# Minibinder design against N-acetylglutamate synthase

The target is N-acetylglutamate synthase from Rhodobacterales.

Target sequence: MSAAPGLTVAEAIDAADLDAVRDLCREYRAFLAALPAPDCDAVLHGYAPPVFDRLLDTLAQDHARPRGCLKLARQNGKPVGCGMARTLTPGVAEIKRLYVRPAARGTGTGRALMTALIDTCRTDGFARIVMDTGKPMAPAARLYLSLGFRTRGPYHDLPPDVAARMVFFEMDL

Starting binder: GDDDFLTEEENKEYKKDMKKLQDFLKKNFGDDIPDDPSKLTPEQREELKRLLRAVYSHYFGGFPPNLTDKNILFFAKLVQ

Structure prediction before any mutation:
Amino acid sequence: MSAAPGLTVAEAIDAADLDAVRDLCREYRAFLAALPAPDCDAVLHGYAPPVFDRLLDTLAQDHARPRGCLKLARQNGKPVGCGMARTLTPGVAEIKRLYVRPAARGTGTGRALMTALIDTCRTDGFARIVMDTGKPMAPAARLYLSLGFRTRGPYHDLPPDVAARMVFFEMDL
Amino acid sequence: GDDDFLTEEENKEYKKDMKKLQDFLKKNFGDDIPDDPSKLTPEQREELKRLLRAVYSHYFGGFPPNLTDKNILFFAKLVQ
């Protein structure tokens, strides 16, 4: 597998990087909201607009190394994707908001982002990564399995109807 | 093959659908897709929804997205 020429993945640090990640997160939320009901309701659990706006305001703080990380993918200098991790419990990182813009699909960008997140979590001393995704996001699940994640049961408290529409993953580091 | 979210075969279909959408956008709007959905004719709106559903269903494992008059231009601008 190979990444497209001109692809970079790096920690999002300066104001321009953080603004690009915020825009990508807004796009991500819009994709989740476009799922037919009730799947959209399940995947948007916890992303009500005021909560989501606060998440965007504090992204850098919440995902600062070594307790988290925040990755931005650029293709020929243009932002095309993001992903992030934070401490869920001691030794356990949670990856969230892995997103690749439509024009960058099929270029290895999702794999490059995930590889960077995994490598950073390993370097920073995490023992395990967890993550979830909605069941309709089957292509994302294939990527995670190919990277060595395994399915597992829920790792956080969710209403049963929400949990039933999600898939949960874990990887030992 | 391509190793992002899609298989090699899925990527071929995705790229075909993406090209149809991009050609439609260029033909109808050039480089300036409107911000206001009322600027679309009914025929443009219906065709745009069809093309967007084809492209974005690849994201959702084949499920068509729930597109509205309010969000179609948002999704269209993302493919430029």

All structures and binding effects described here come from computation rather than measurement.

## The N-terminal loop and its neighbours

The first mutant combines the binder substitutions Asp3→Ser, Asp4→Asn and Glu10→Arg. Asp3 touches target Met1 and forms a salt bridge with Arg111, Asp4 meets target Gly106 and hydrogen-bonds to the Gly110 backbone, and Glu10 pairs with target Arg142. The modelled interface deteriorates sharply, leaving no reliable pose. Removing three negative charges and adding a positive one probably suits this arginine-rich surface poorly.

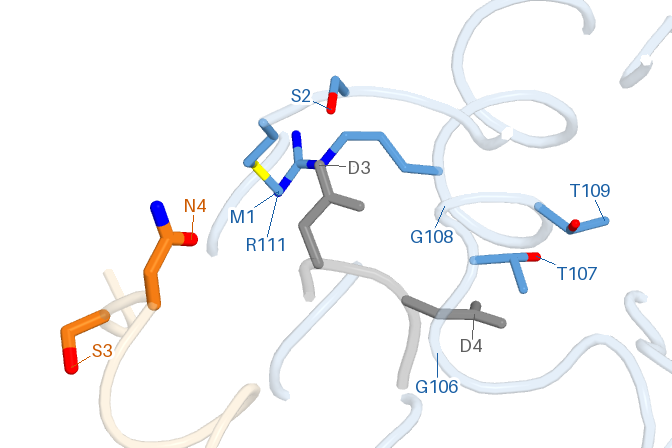
Asp3→Ser and Asp4→Asn, overlaid on the parent pose near target Met1, Gly106 and Arg111, with old side chains gray, new ones orange and target residues blue. Here and below, any dashes link polar atoms that lie close in one sampled model; only those that persist from model to model count as bonds in the text.

Leu6→Ile alters a loop residue resting on target Pro139, while Phe75→Leu shrinks a helix 3 side chain covering target Ala30, Phe31 and Ala34. Predicted binding is about the same, and the parent sequence, the best design so far, stays. Ile6 still meets Pro139, and Leu75 reaches only Ala34, so the ring's wider coverage appears dispensable here.

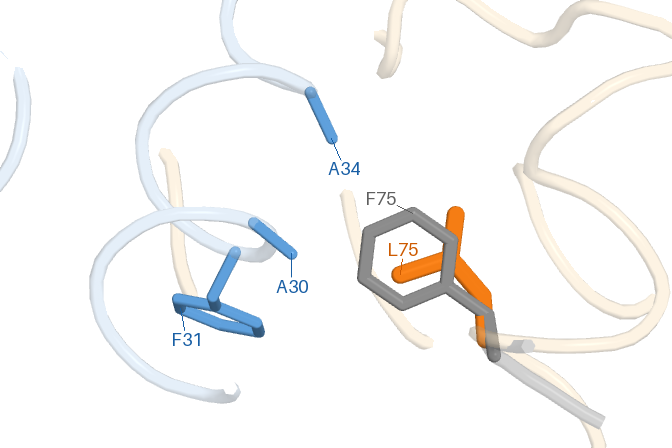
Phe75→Leu beside target Ala30, Phe31 and Ala34.

## The helical face and the loop beside it

The next mutant carries Tyr14→Phe, Phe74→Tyr and Phe75→Arg. Tyr14, in helix 1, hydrogen-bonds to the backbone of target Pro102 and leans on Arg105; Phe74 touches target Glu27 and Ala30, beside the patch under Phe75. It comes out behind in the prediction. Phe14 loses the hydrogen bond, Tyr74 loses Glu27, and Arg75 keeps only Ala34 while bonding to the target's Ala33 backbone. The missing hydroxyl at position 14 or the charge on a nonpolar patch could each be responsible.

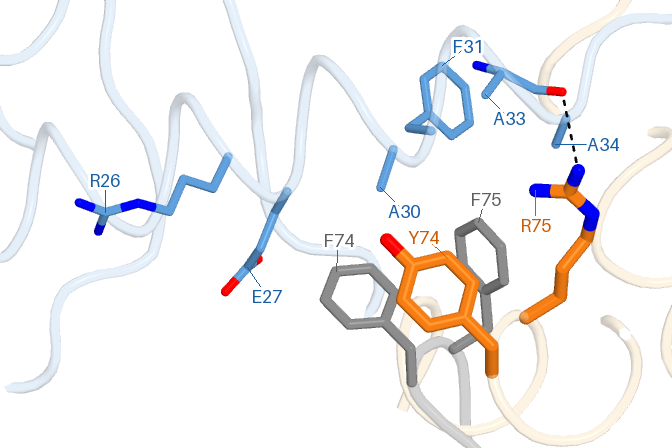
Phe74→Tyr and Phe75→Arg near target Glu27, Ala30, Phe31 and Ala34.

Asp2→Glu and Asp3→Tyr are tried with Phe75→Leu. Asp2 lies against target Gly106, Asp3 pairs with target Arg111, and Phe75 covers the patch around target Phe31. The prediction hardly moves, so none is kept. Glu2 grazes Arg111, Tyr3 takes over Gly106, and Leu75 again meets only Ala34. The Asp3 salt bridge seems expendable in this pose, which points toward Asp4 or Glu10 in the first mutant.

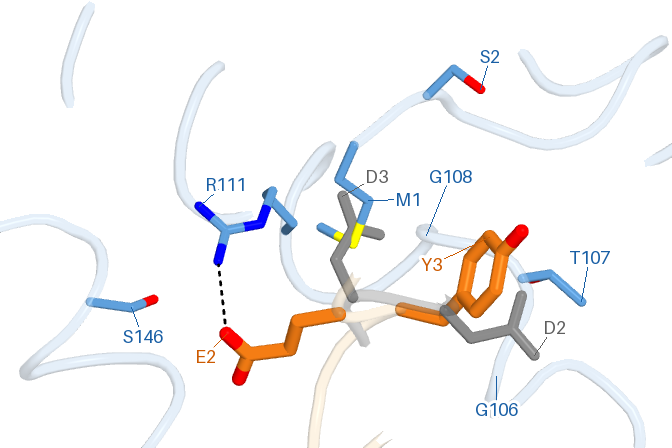
Asp2→Glu and Asp3→Tyr near target Met1, Gly106 and Arg111.

Thr7→Gly removes a side chain that skims target Arg142, and Met18→Lys replaces one resting on target Pro102. The pair is predicted to diminish binding. Gly7 has no lasting contact, Lys18 merely brushes target Ala103, and binder Gly61 loses its backbone hydrogen bond to target Pro136. Lysine is probably a poorer cover for proline's nonpolar ring, though glycine may also loosen the loop.

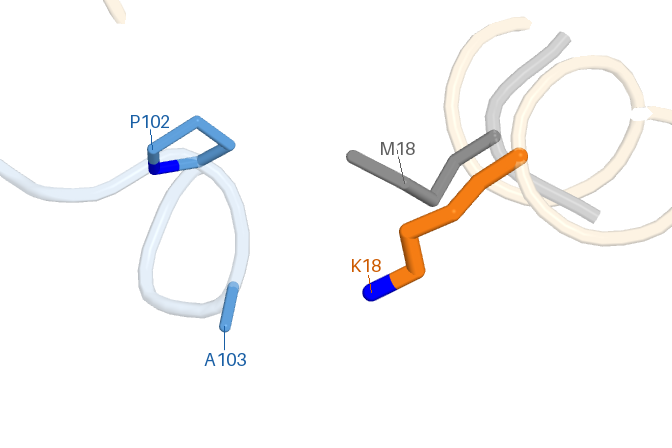
Met18→Lys beside target Pro102 and Ala103.

## Helix 2 and the target's Phe31 patch

Phe60→Val is combined with Pro65→Glu and Gln80→Glu. Phe60 spans target Phe31, Ala34, Leu35 and Met137, whereas Pro65 and Gln80 only graze target Ala34 and Lys78, respectively. The mutant finishes level in the prediction and is not kept. Val60 retains just Phe31, the glutamates make little or no contact, and binder Asn66 loses its backbone bond to Ala34. The contacts do not explain why these losses cost so little.

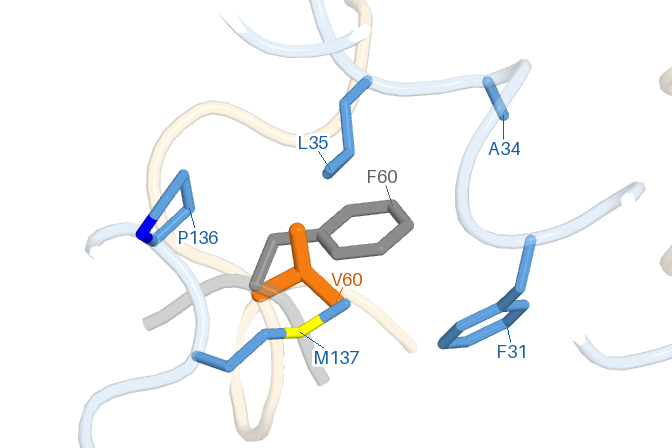
Phe60→Val among target Phe31, Ala34, Leu35 and Met137.

Tyr59→Leu replaces a residue that touches target Phe31 and Arg105 and hydrogen-bonds to Arg105 and the Val100 backbone. With it comes Leu78→Ile, at a position touching target Glu27, Phe31 and Pro102. The modelled interface improves, and this mutant becomes the parent sequence. Leu59 gives up both hydrogen bonds but adds Pro102, while Ile78 keeps Glu27 and Pro102. A compact nonpolar fit may outweigh the polar bonds, although neither substitution is tested alone.

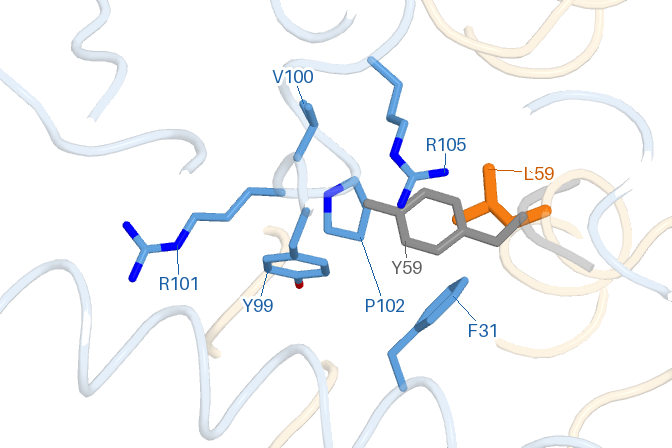
Tyr59→Leu near target Phe31, Val100, Pro102 and Arg105.

Leu6→Gln and Phe63→Tyr change loop residues that rest on target Pro139 and on target Pro36 and Pro136, respectively. Predicted binding holds steady, as does the parent sequence. Tyr63 meets both prolines, presumably because the ring is preserved. Gln6 only skims Pro139 and Arg142, and binder Phe5 loses its backbone bond to target Arg142 at no evident cost.

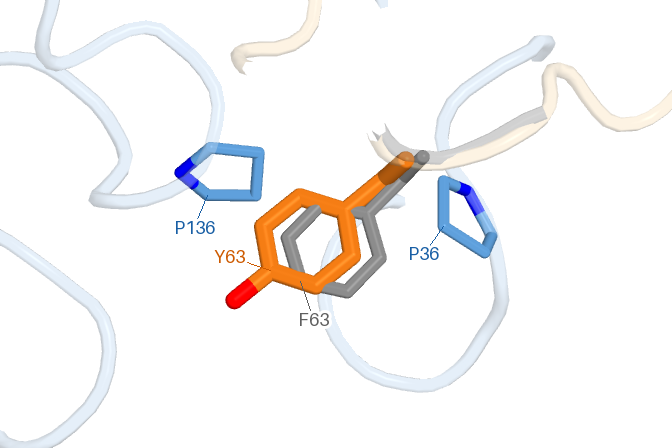
Phe63→Tyr beside target Pro36 and Pro136.

Leu59→Val shortens the side chain touching target Phe31, Pro102 and Arg105, and Phe75→Met removes the ring over target Ala30, Phe31 and Ala34. This mutant comes out behind in the prediction. Val59 misses Pro102, and Met75 keeps only Ala34. Since Leu75 lost the same contacts harmlessly, valine is the likelier cause: it is shorter than leucine and less suited to a helix.

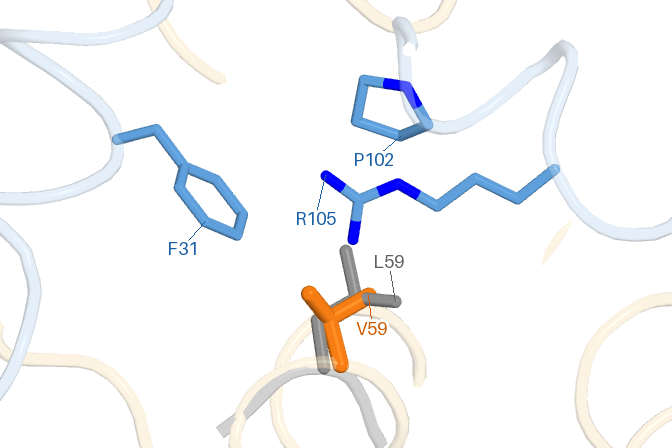
Leu59→Val beside target Phe31, Pro102 and Arg105.

## Around the target's Pro102 and glycine-rich loop

Asn11→Asp, Met18→Glu and Ile78→Tyr come together. Asn11 lightly contacts target Arg105 and Gly106, Met18 rests on target Pro102, and Ile78 touches both Pro102 and target Glu27. The mutant is predicted to diminish binding greatly, and no pose can be trusted. A charge at position 18 may again be unwelcome beside the proline, and tyrosine may be too bulky at 78.

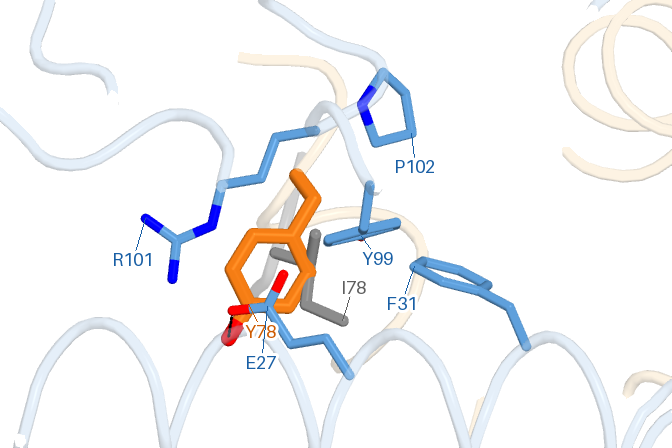
Ile78→Tyr near target Glu27, Phe31 and Pro102.

Asp4→Tyr is paired with Glu8→Ile. In this parent sequence, Asp4 touches target Gly108 and hydrogen-bonds to the backbone of Thr109 and Gly110, while Glu8 has no stable target contact. The modelled interface deteriorates severely, and the binder finds no dependable placement. Backbone NH groups in a glycine-rich loop can cradle a small carboxylate, a role tyrosine cannot fill. That inference also fits the earlier Asn4 mutant, though both carry other substitutions.

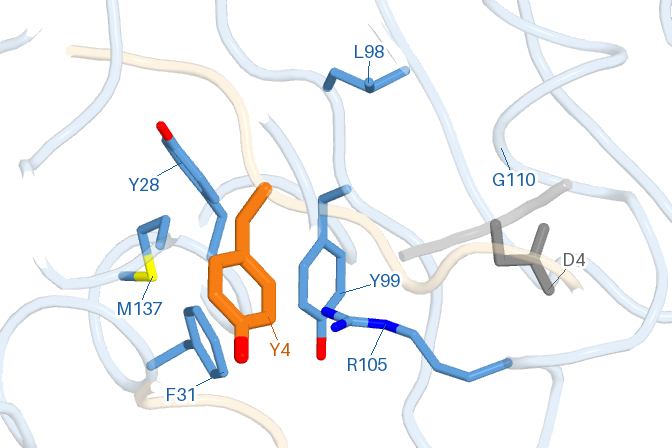
Asp4→Tyr, overlaid on the parent pose near target Tyr99, Arg105 and Gly110.

Another mutant contains Phe5→Glu, Thr7→Gln and Phe60→Ile. Phe5 nestles among target Leu98, Val100, Arg105, Pro139, Ala140 and Leu143, with a backbone bond to Arg142. Thr7 skims that arginine, and Phe60 covers target Phe31, Ala34, Leu35 and Met137. The design falls far behind in the prediction. Glu5 holds no contact, binder Leu6 leaves Pro139, Gln7 still skims Arg142, and Ile60 keeps Phe31 and Leu35. Because Val60 was tolerated, the likeliest cause is a charge where a ring filled a mostly nonpolar pocket.

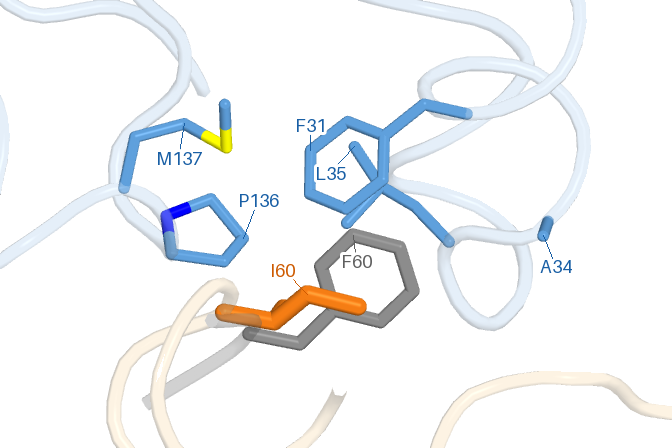
Phe60→Ile among target Phe31, Ala34, Leu35 and Met137.

## The loop after helix 2 and the nearby helices

Leu6→Gln returns alongside Tyr56→Phe and Pro65→Leu. Leu6 rests on target Pro139, Tyr56 touches target Phe31 and Pro102, and Pro65 just reaches target Ala34. The combination is predicted to boost binding and becomes the parent sequence. Leu65 now covers target Phe31, Ala34 and Leu35, and Phe56 keeps both partners. Gln6 settles against target Arg142, while binder Phe5 gains target Gly106 and loses Pro139, Leu143 and its Arg142 bond. As Gln6 appeared in a neutral mutant earlier, the added nonpolar coverage is a plausible source of the gain.

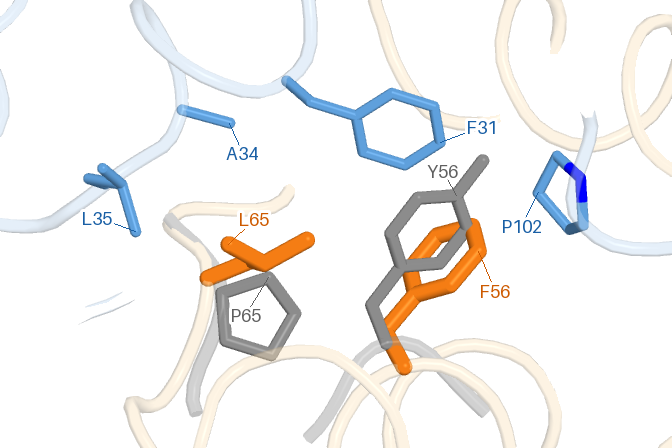
Tyr56→Phe and Pro65→Leu near target Phe31, Ala34, Leu35 and Pro102.

Gly1→Asp and Gly62→Asn replace residues with no regular target contact, and accompany Phe63→Tyr, whose original ring now touches only target Pro136. The mutant comes out ahead in the prediction, and all three substitutions are carried forward. Tyr63 reaches target Pro36, Asp39 and Pro136, Asp1 brushes target Met1, Ser2 and Gly108, and Asn62 remains out of contact. Tyr63 brought no gain earlier, so it may depend on its new neighbours, or the benefit may come from replacing flexible glycines.

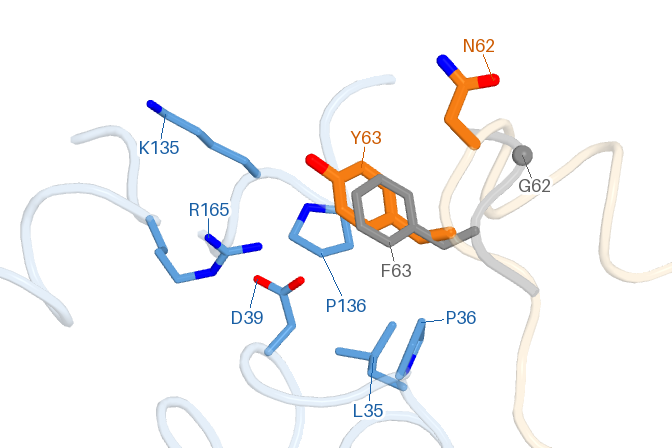
Gly62→Asn and Phe63→Tyr near target Pro36, Asp39 and Pro136.

Asp3→Tyr is now combined with Phe56→Arg and Val79→Tyr. Here Asp3 touches target Gly108, Gly110 and Leu143 and hydrogen-bonds to the Gly110 and Arg111 backbone. Phe56 covers target Phe31 and Pro102, and Val79 also meets that proline. The modelled interface deteriorates markedly. Tyr3 loses both hydrogen bonds, Arg56 only grazes target Phe31 and Leu35, and Tyr79 touches Phe31 and Pro102. Arginine probably suits this nonpolar patch poorly, and Tyr3, tolerated before, may cost more now that Asp3 engages the target's backbone.

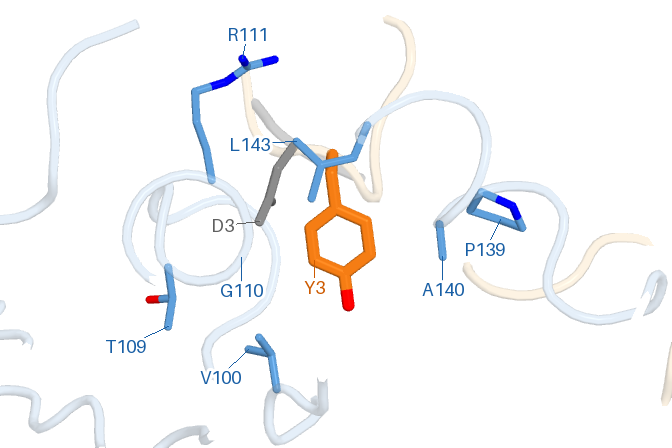
Asp3→Tyr near target Gly110, Arg111 and Leu143.

Phe56→Leu, Phe60→Asp and Phe74→Leu replace three rings, which touch the target at Phe31 and Pro102, Phe31 and Met137, and Glu27 and Ala30, respectively. Together they are predicted to diminish binding substantially. Leu56 keeps only Phe31, Leu74 keeps only Ala30, Asp60 scarcely reaches target Pro136, and binder Asp4 loses a salt bridge to target Arg105. Thinner coverage and a charge facing nonpolar residues are both plausible causes.

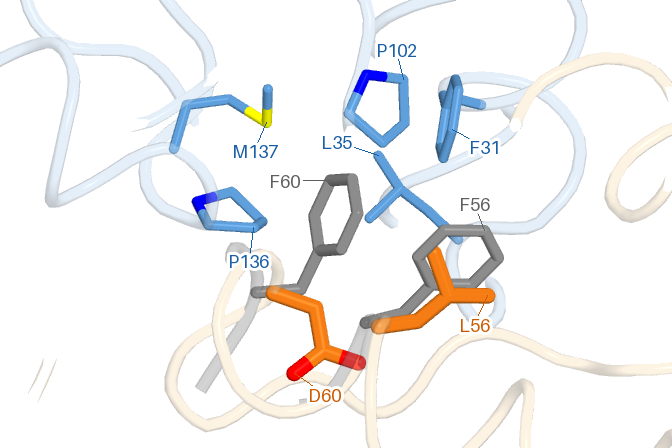
Phe56→Leu and Phe60→Asp near target Phe31, Pro102 and Met137.

## What the predictions favor

The best design carries Gly1→Asp, Leu6→Gln, Tyr56→Phe, Tyr59→Leu, Gly62→Asn, Phe63→Tyr, Pro65→Leu and Leu78→Ile. It comes out far ahead of the starting binder in the prediction, with a confidently modelled interface.

Final binder: DDDDFQTEEENKEYKKDMKKLQDFLKKNFGDDIPDDPSKLTPEQREELKRLLRAVFSHLFGNYPLNLTDKNILFFAKIVQ

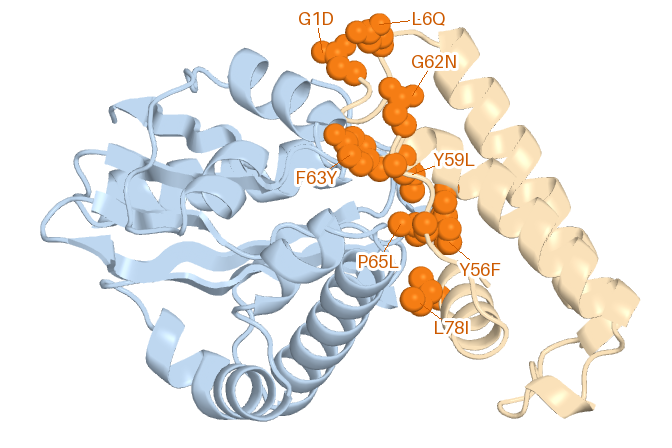
The final complex, with the target pale blue, the binder pale orange and side chains that differ from the start as orange spheres.

The predictions favor broad nonpolar coverage of the target's Phe31, Ala34, Leu35 and Pro102. Binder Met18, Phe56, Phe60, Leu65, Phe75, Ile78 and Val79 supply it, flanked by Leu59 and Phe74. Positions 60 and 75 tolerate smaller nonpolar side chains in some mutants, while 59 appears to prefer leucine to valine. At the edges, binder Tyr14 offers a hydroxyl to the target's Pro102 backbone, and an aromatic ring at 63 meets target Pro36 and Pro136.

The target's glycine-rich loop and nearby arginines appear to want small acidic side chains, especially binder Asp4 and, in the final pose, Asp3, with a nonpolar ring beside them at position 5. Most of this evidence comes from combined substitutions, but the predictions argue against stripping that loop of its acids, putting a bulky ring at binder position 4 or 78, or placing charges at 5, 18, 56, 60 or 75.